Mutational analysis of a nanobody against an Acidaminobacter protein

The target was a thiamine-binding protein domain-containing protein from Acidaminobacter, possibly represented here by a single domain. The site lay across two helices and the adjoining loops and strands, where a nonpolar patch of phenylalanine and proline sat beside several acidic side chains.

The target sequence was: MSSMGKAAGLVGAQVIFTPVQTSDVEAAVESALKVIHEFPLSIETNAMATLIRGDLETILDMVSALYKAMDSQGVFTLDIRLSNTCGI

The binder, a nanobody (VHH) of 114 residues, started as: DVQLQESGGGLVQAGGSLRLSCAASGSISSFNTVGWWRQAPGKEREFVARIDRSGDIALADSVKGRFTISIDSAENTLALQMNRLKPEDTAVYYCFAVDGRPYWGQGTQVTVSS

Here is the predicted structure of the unmutated complex.
Amino acid sequence: MSSMGKAAGLVGAQVIFTPVQTSDVEAAVESALKVIHEFPLSIETNAMATLIRGDLETILDMVSALYKAMDSQGVFTLDIRLSNTCGI
Amino acid sequence: DVQLQESGGGLVQAGGSLRLSCAASGSISSFNTVGWWRQAPGKEREFVARIDRSGDIALADSVKGRFTISIDSAENTLALQMNRLKPEDTAVYYCFAVDGRPYWGQGTQVTVSS
Repeated sequence: MSSMGKAAGLVGAQVIFTPVQTSDVEAAVESALKVIHEFPLSIETNAMATLIRGDLETILDMVSALYKAMDSQGVFTLDIRLSNTCGI
Repeated sequence: DVQLQESGGGLVQAGGSLRLSCAASGSISSFNTVGWWRQAPGKEREFVARIDRSGDIALADSVKGRFTISIDSAENTLALQMNRLKPEDTAVYYCFAVDGRPYWGQGTQVTVSS
């Protein structure tokens, strides 16, 4: 049986970027979002997280680029949840 | 420093076909992912198709059975064959490539008249 719930090679990701030790949290979050939006991914941002759908390799490249870009600007934590069950 | 250039866009009647090409200044087969996105006026960008480094292909549901994505290694180009075009396919089509960072073409207009 083929895998039920898989979207044709697309992966879901939940991204939570949390700047720490900064007085300007909004600027840090906006910088992080700019990096995410440069990638060929479907992106929805709400109050709790940034929800992403796209190719696995593209998501992993985005995570790496995001980490590197924000590492040069300050201290943060970055939480990534990956799923192969698009929509769950 | 990769540059991508799309070609092949234009005006076509519904039911017709177009073939888009994307030329790359670097080796197109070396990227983690290459593909196409599109954006219609007033709409969010939309995934169309991609090929990853393993050769796995994904297409958006709205284009399955009508569009085919391929790489021509000899010409170092990415192609999108678009058949049975519908007015809903009208958009600017962007070639993309990702390898650590994203690269985008400038886009080529596809207009499908009824």

Residues were numbered sequentially along each chain, without an antibody numbering scheme. All structures and effects on binding were computed rather than measured, each outcome reflecting an assessment of a predicted interface.

In the starting model, the binder's framework residues Trp37, Phe96 and Trp104 gathered around target Pro40, while binder Arg45 and Trp104 hydrogen-bonded to the nearby target backbone. Of the three complementarity-determining regions (CDRs), CDR3 covered target Glu38 to Pro40 and reached Asp61, CDR1 hydrogen-bonded to Asp55 and Asp61, and CDR2 formed a salt bridge with Asp55. Each variant was made from, and compared with, the best binder so far, termed the parent sequence.

The first variant combined Arg50 to His in CDR2 with Val98 to Pro and Asp99 to Tyr in CDR3, and its predicted binding was far weaker than that of the parent sequence. Arg50 had supplied the salt bridge to target Asp55, Val98 had rested against target Phe39, Pro40 and Asp61, and Asp99 had lain near that same Asp61. The variant could not be placed reliably on the target, and no single mutation could be blamed.

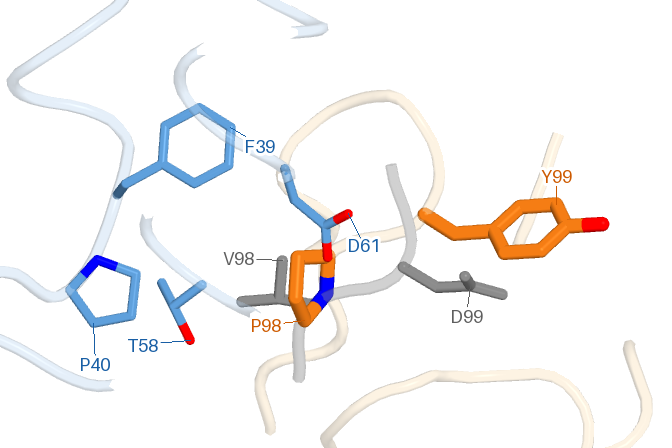
Val98 to Pro and Asp99 to Tyr near target Phe39, Pro40 and Asp61, with old side chains gray, new ones orange and target residues blue. The close-ups each come from a single predicted structure, whose polar contacts are dashed; the text follows the consensus of the predictions, so the two can differ.

Bearing Thr33 to His in CDR1, the binder was predicted to bind much less strongly. Threonine had hydrogen-bonded to target Asp55, whereas histidine yielded no dependable model of the complex. The larger ring may not have fitted where the small hydroxyl side chain had.

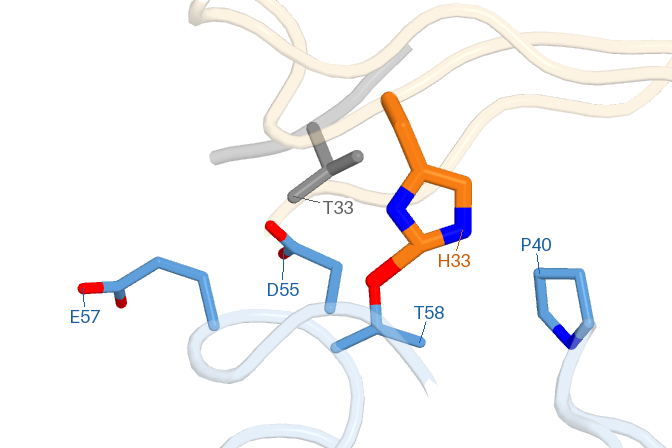
Thr33 to His, with target Pro40, Asp55, Glu57 and Thr58.

In the Leu59 to Trp variant, modelled recognition of the target was essentially intact. This CDR2 position exchanged a glancing contact with target Ala8 for one with Ala7, and binder Asp99 no longer lay close to target Asp61. The large indole apparently found little surface to cover, and the mutation was not kept.

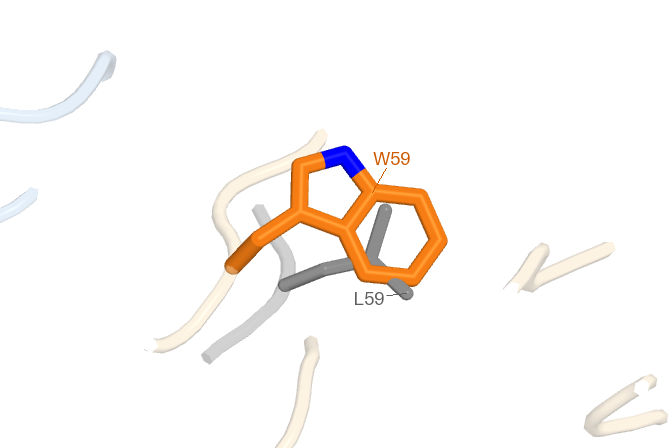
Leu59 to Trp, with no target residue near enough to be drawn.

The binder bearing Leu59 to Ile and the framework mutation Phe96 to Tyr performed much like the parent sequence in the prediction. Ile59 still only grazed target Ala8, and Tyr96 lay against target Pro40 as phenylalanine had. Either aromatic ring seemed to suit the proline, and neither mutation was retained.

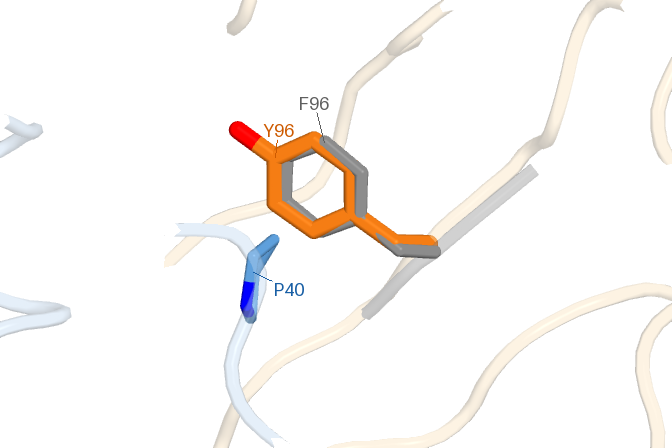
Phe96 to Tyr beside target Pro40.

Following Pro102 to Arg in CDR3, the complex was predicted to be far less stable. Proline had nestled against target Glu38 and Phe39. Although arginine might in principle pair with the glutamate, no credible binding arrangement emerged, suggesting that the compact ring or its restraint of the loop mattered more than charge.

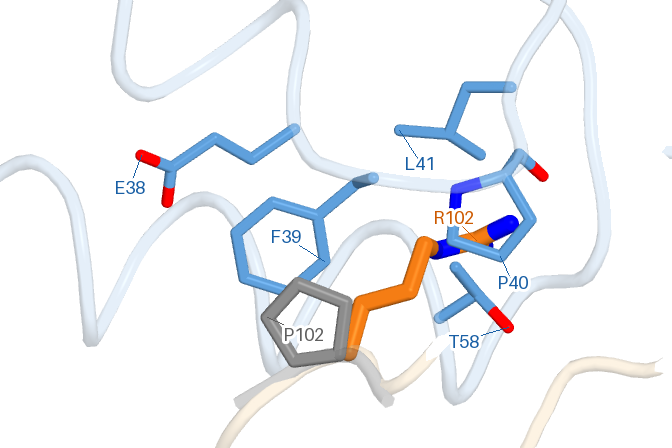
Pro102 to Arg, overlaid on the parent complex near target Glu38, Phe39 and Pro40.

With Val98 to Ala and Pro102 to Thr, computed binding deteriorated sharply. The original pair had together covered target Glu38, Phe39, Pro40 and Asp61, and without them the binder's position was uncertain. Reduced nonpolar contact and a looser CDR3 were both plausible causes, which this variant could not separate.

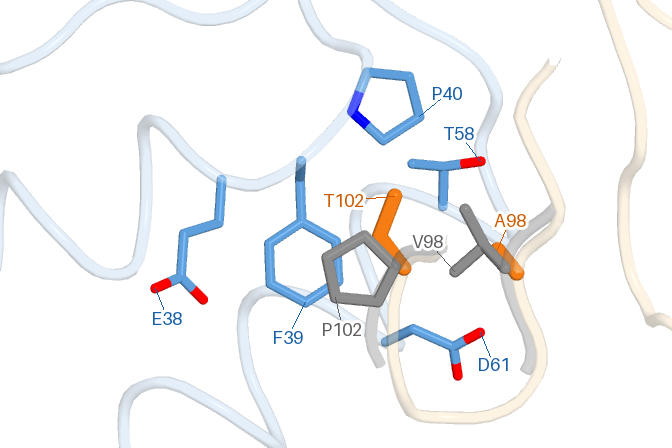
Val98 to Ala and Pro102 to Thr, overlaid on the parent complex near target Glu38, Phe39, Pro40 and Asp61.

Arg101 to Leu in CDR3 gave stronger predicted binding than the parent sequence. Arginine had brushed target Phe39, and leucine lightly touched both Phe39 and Ala65. Elsewhere, binder Arg50 lost its close packing against target Asp55 but kept the salt bridge. A nonpolar side chain probably suited its two nonpolar neighbours better, although such faint contacts explained the gain only partly. This variant became the parent sequence.

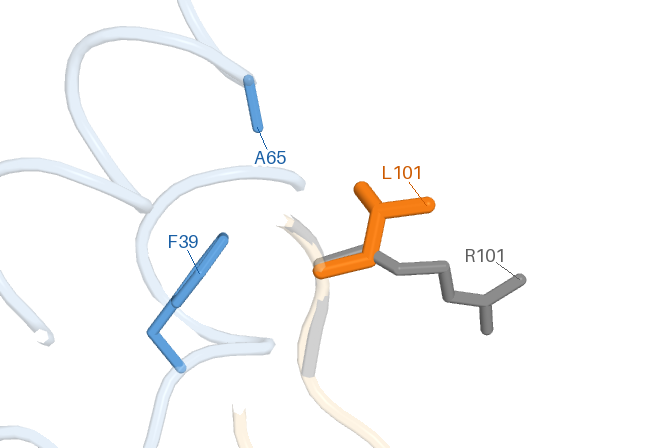
Arg101 to Leu, with target Phe39 and Ala65.

Carrying Asn32 to Glu in CDR1 and Arg50 to Tyr, the binder was expected to bind more strongly. Tyr50 replaced the salt bridge with packing against target Leu10 and Asp55. Glu32 gave up a hydrogen bond to target Asp61 and sat near the like charges of Glu57 and Asp61, while binder Val98 lost contact with target Phe39. The aromatic packing may have offset the less favorable electrostatics, but the contacts did not clearly account for the result. Both mutations were carried forward.

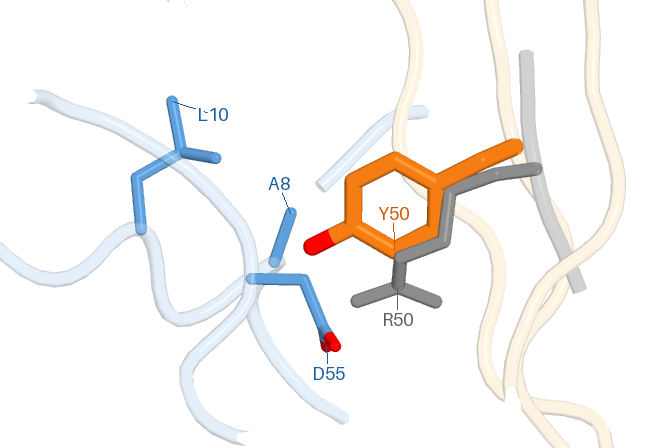
Arg50 to Tyr, with target Ala8, Leu10 and Asp55.

In the Val98 to Ala variant, predicted recognition was far poorer. Valine had pressed against target Pro40 and Asp61, and with alanine the model found no convincing placement for the binder. Because the mutation stood alone here, it suggested that the two methyl groups of valine filled an important space beside the proline.

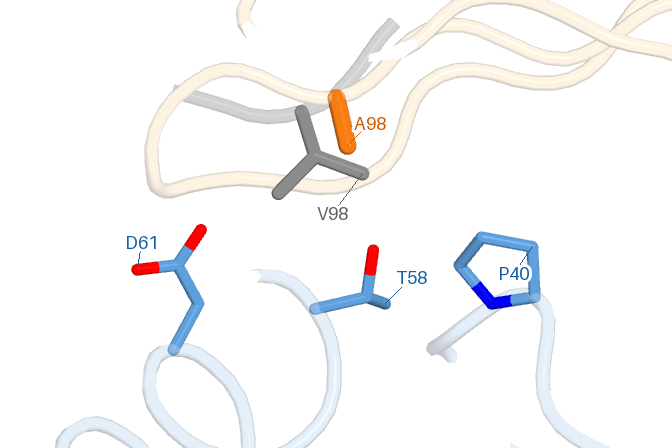
Val98 to Ala, with target Pro40, Thr58 and Asp61.

The binder bearing Pro102 to Leu fell far short of the parent sequence in computed binding. Proline's contacts with target Glu38 and Phe39 gave way to an unresolved interface. Since a nonpolar replacement had fared poorly, as had a charged one, the position probably depended on the particular shape or backbone geometry of proline.

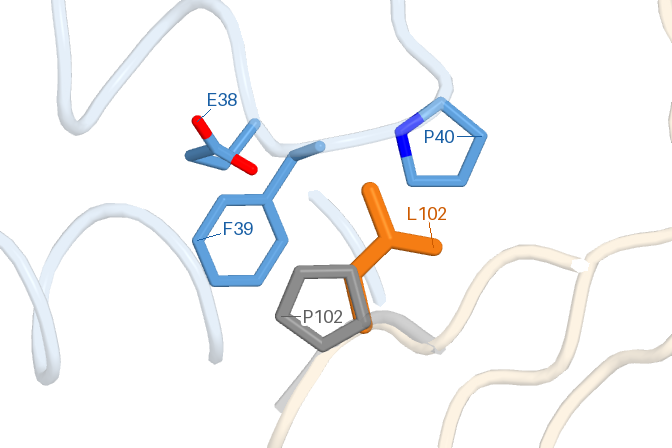
Pro102 to Leu, overlaid on the parent complex near target Glu38, Phe39 and Pro40.

Following Tyr50 to Arg, Asp52 to Leu and Ile57 to Phe, all in CDR2, the modelled complex was more stable. The restored Arg50 regained its salt bridge with target Asp55, giving up tyrosine's contact with Leu10. Leu52 lay against target Asp55, where aspartate had presented a like charge. Phe57 leaned on target Lys6, whereas isoleucine had only skimmed Ala8, and binder Val98 lost contact with target Asp61. Relief of repulsion and added packing could both have contributed, but no mutation was tested alone. All three entered the parent sequence.

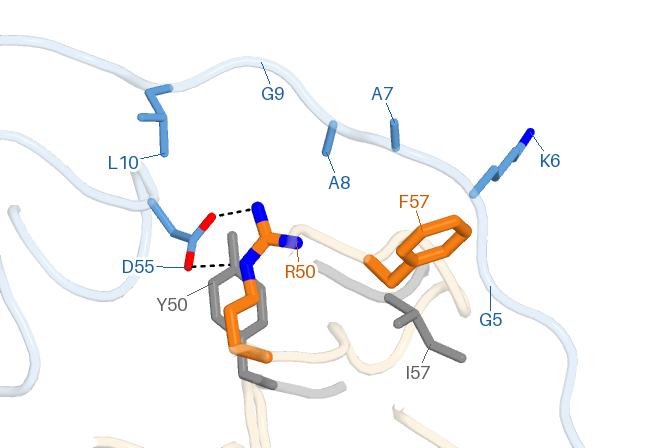
Tyr50 to Arg and Ile57 to Phe, with target Lys6, Ala8, Leu10 and Asp55.

With Glu32 to Asp, predicted binding deteriorated. In the parent sequence, Glu32 had packed against target Glu57 despite their shared charge. The shorter aspartate lost that contact yet stayed near the negative charge of target Asp61, and renewed contact between binder Val98 and Asp61 did not compensate. Of the two acids, glutamate seemed to be favored for its reach.

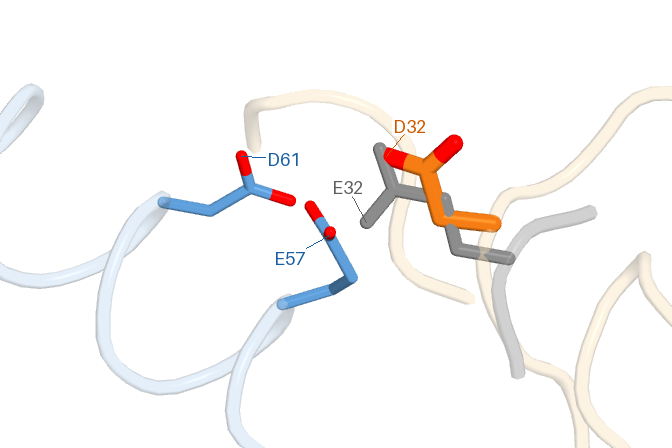
Glu32 to Asp, with target Glu57 and Asp61.

The combination of Gly55 to Val and Phe57 to His in CDR2 with Asp99 to Ala gave weaker computed binding than the parent sequence. Phe57 had rested on target Lys6, while Gly55 and Asp99 had grazed target Lys6 and Asp61, respectively. None of their replacements held a consistent contact. Binder Gly100 also lost its backbone hydrogen bond to target Asp61, although binder Arg53 gained contact with target Glu57. Any of these losses might have caused the decline.

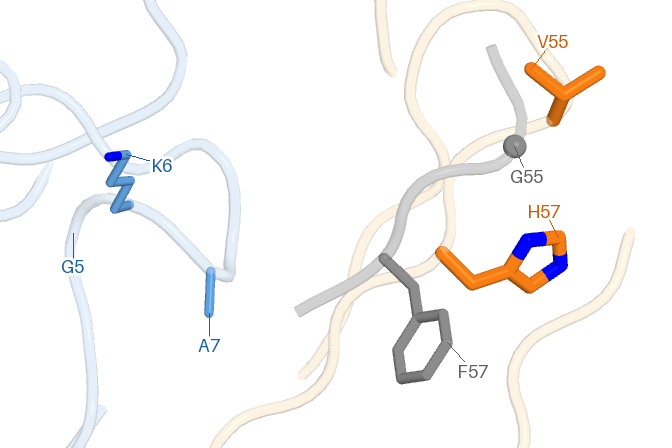
Phe57 to His and Gly55 to Val, with target Gly5, Lys6 and Ala7.

Bearing Thr33 to Tyr, the binder was predicted to bind far less strongly. Threonine by now made only marginal contact with target Asp55 and Thr58, yet tyrosine left the complex without a trustworthy geometry. As with histidine, a ring was probably too bulky for the space.

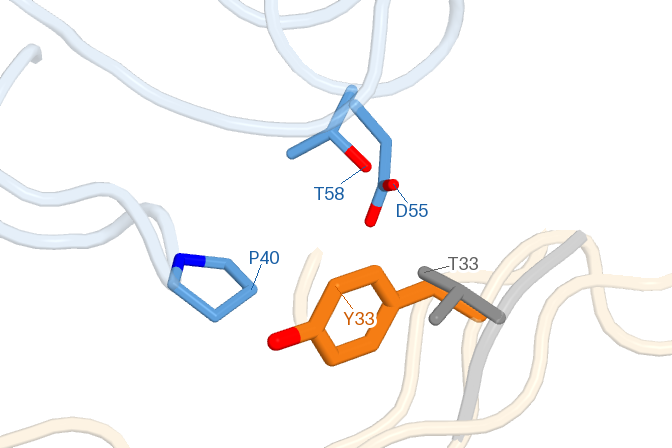
Thr33 to Tyr, overlaid on the parent complex near target Pro40, Asp55 and Thr58.

In the Asp56 to Glu variant, predicted recognition was about the same. This CDR2 aspartate had lain against target Lys6, whereas glutamate made no persistent contact with the target. The original contact therefore appeared to contribute little, and the parent sequence was retained.

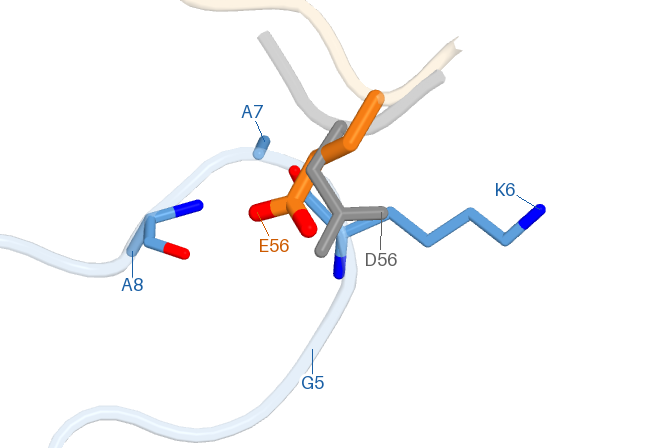
Asp56 to Glu, with target Gly5, Lys6, Ala7 and Ala8.

The binder bearing Thr33 to Leu greatly underperformed the parent sequence in the prediction. Threonine had sat lightly against target Asp55 and Thr58, and with leucine no binding mode could be assigned with confidence. Histidine, tyrosine and leucine differ in chemistry but are all larger than threonine, which pointed to limited room, although a need for threonine's own hydroxyl or branching was not excluded.

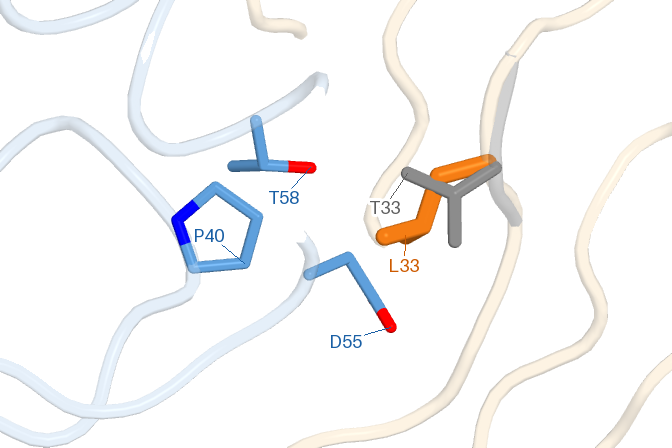
Thr33 to Leu, overlaid on the parent complex near target Pro40, Asp55 and Thr58.

The best design overall carried Asn32 to Glu, Asp52 to Leu, Ile57 to Phe and Arg101 to Leu, with position 50 returned to arginine. Its predicted binding was far better than that of the starting design, and its interface was modelled with moderate confidence.

Its sequence was: DVQLQESGGGLVQAGGSLRLSCAASGSISSFETVGWWRQAPGKEREFVARILRSGDFALADSVKGRFTISIDSAENTLALQMNRLKPEDTAVYYCFAVDGLPYWGQGTQVTVSS

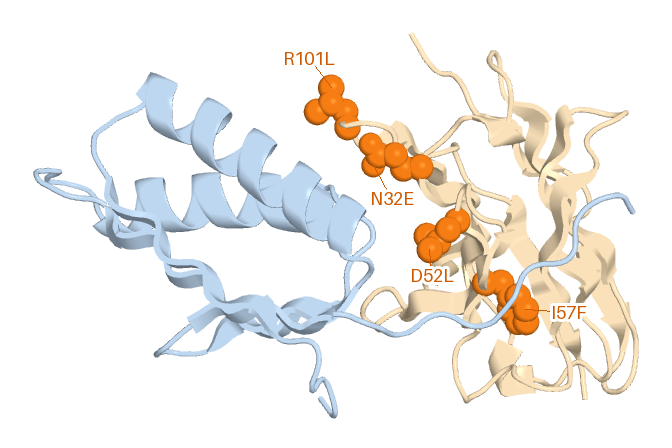
The whole final complex, with the target pale blue, the binder pale orange and side chains that differ from the start as orange spheres.

Taken together, the predictions favored a binder that enclosed target Pro40 with aromatic and compact nonpolar side chains. Binder Trp37, Phe96, Val98 and Trp104 filled this role, with tyrosine apparently tolerated at 96, while Pro102 covered target Glu38 and Phe39. Hydrogen bonds ran from binder Arg45 and Trp104 to the target backbone and from the Gly100 backbone to target Asp61, although these three binder residues, like Trp37, were never varied.

Around this core, the predictions preferred leucine to arginine at binder position 101 and glutamate to aspartate at 32. In CDR2 they favored, as a set, a positive Arg50 and a nonpolar Leu52 against target Asp55, with an aromatic Phe57 against target Lys6. Binder positions 56 and 59 were indifferent to the mutations tried. The changes to avoid, for the sake of predicted binding, were enlarging Thr33, shortening Val98 and replacing Pro102.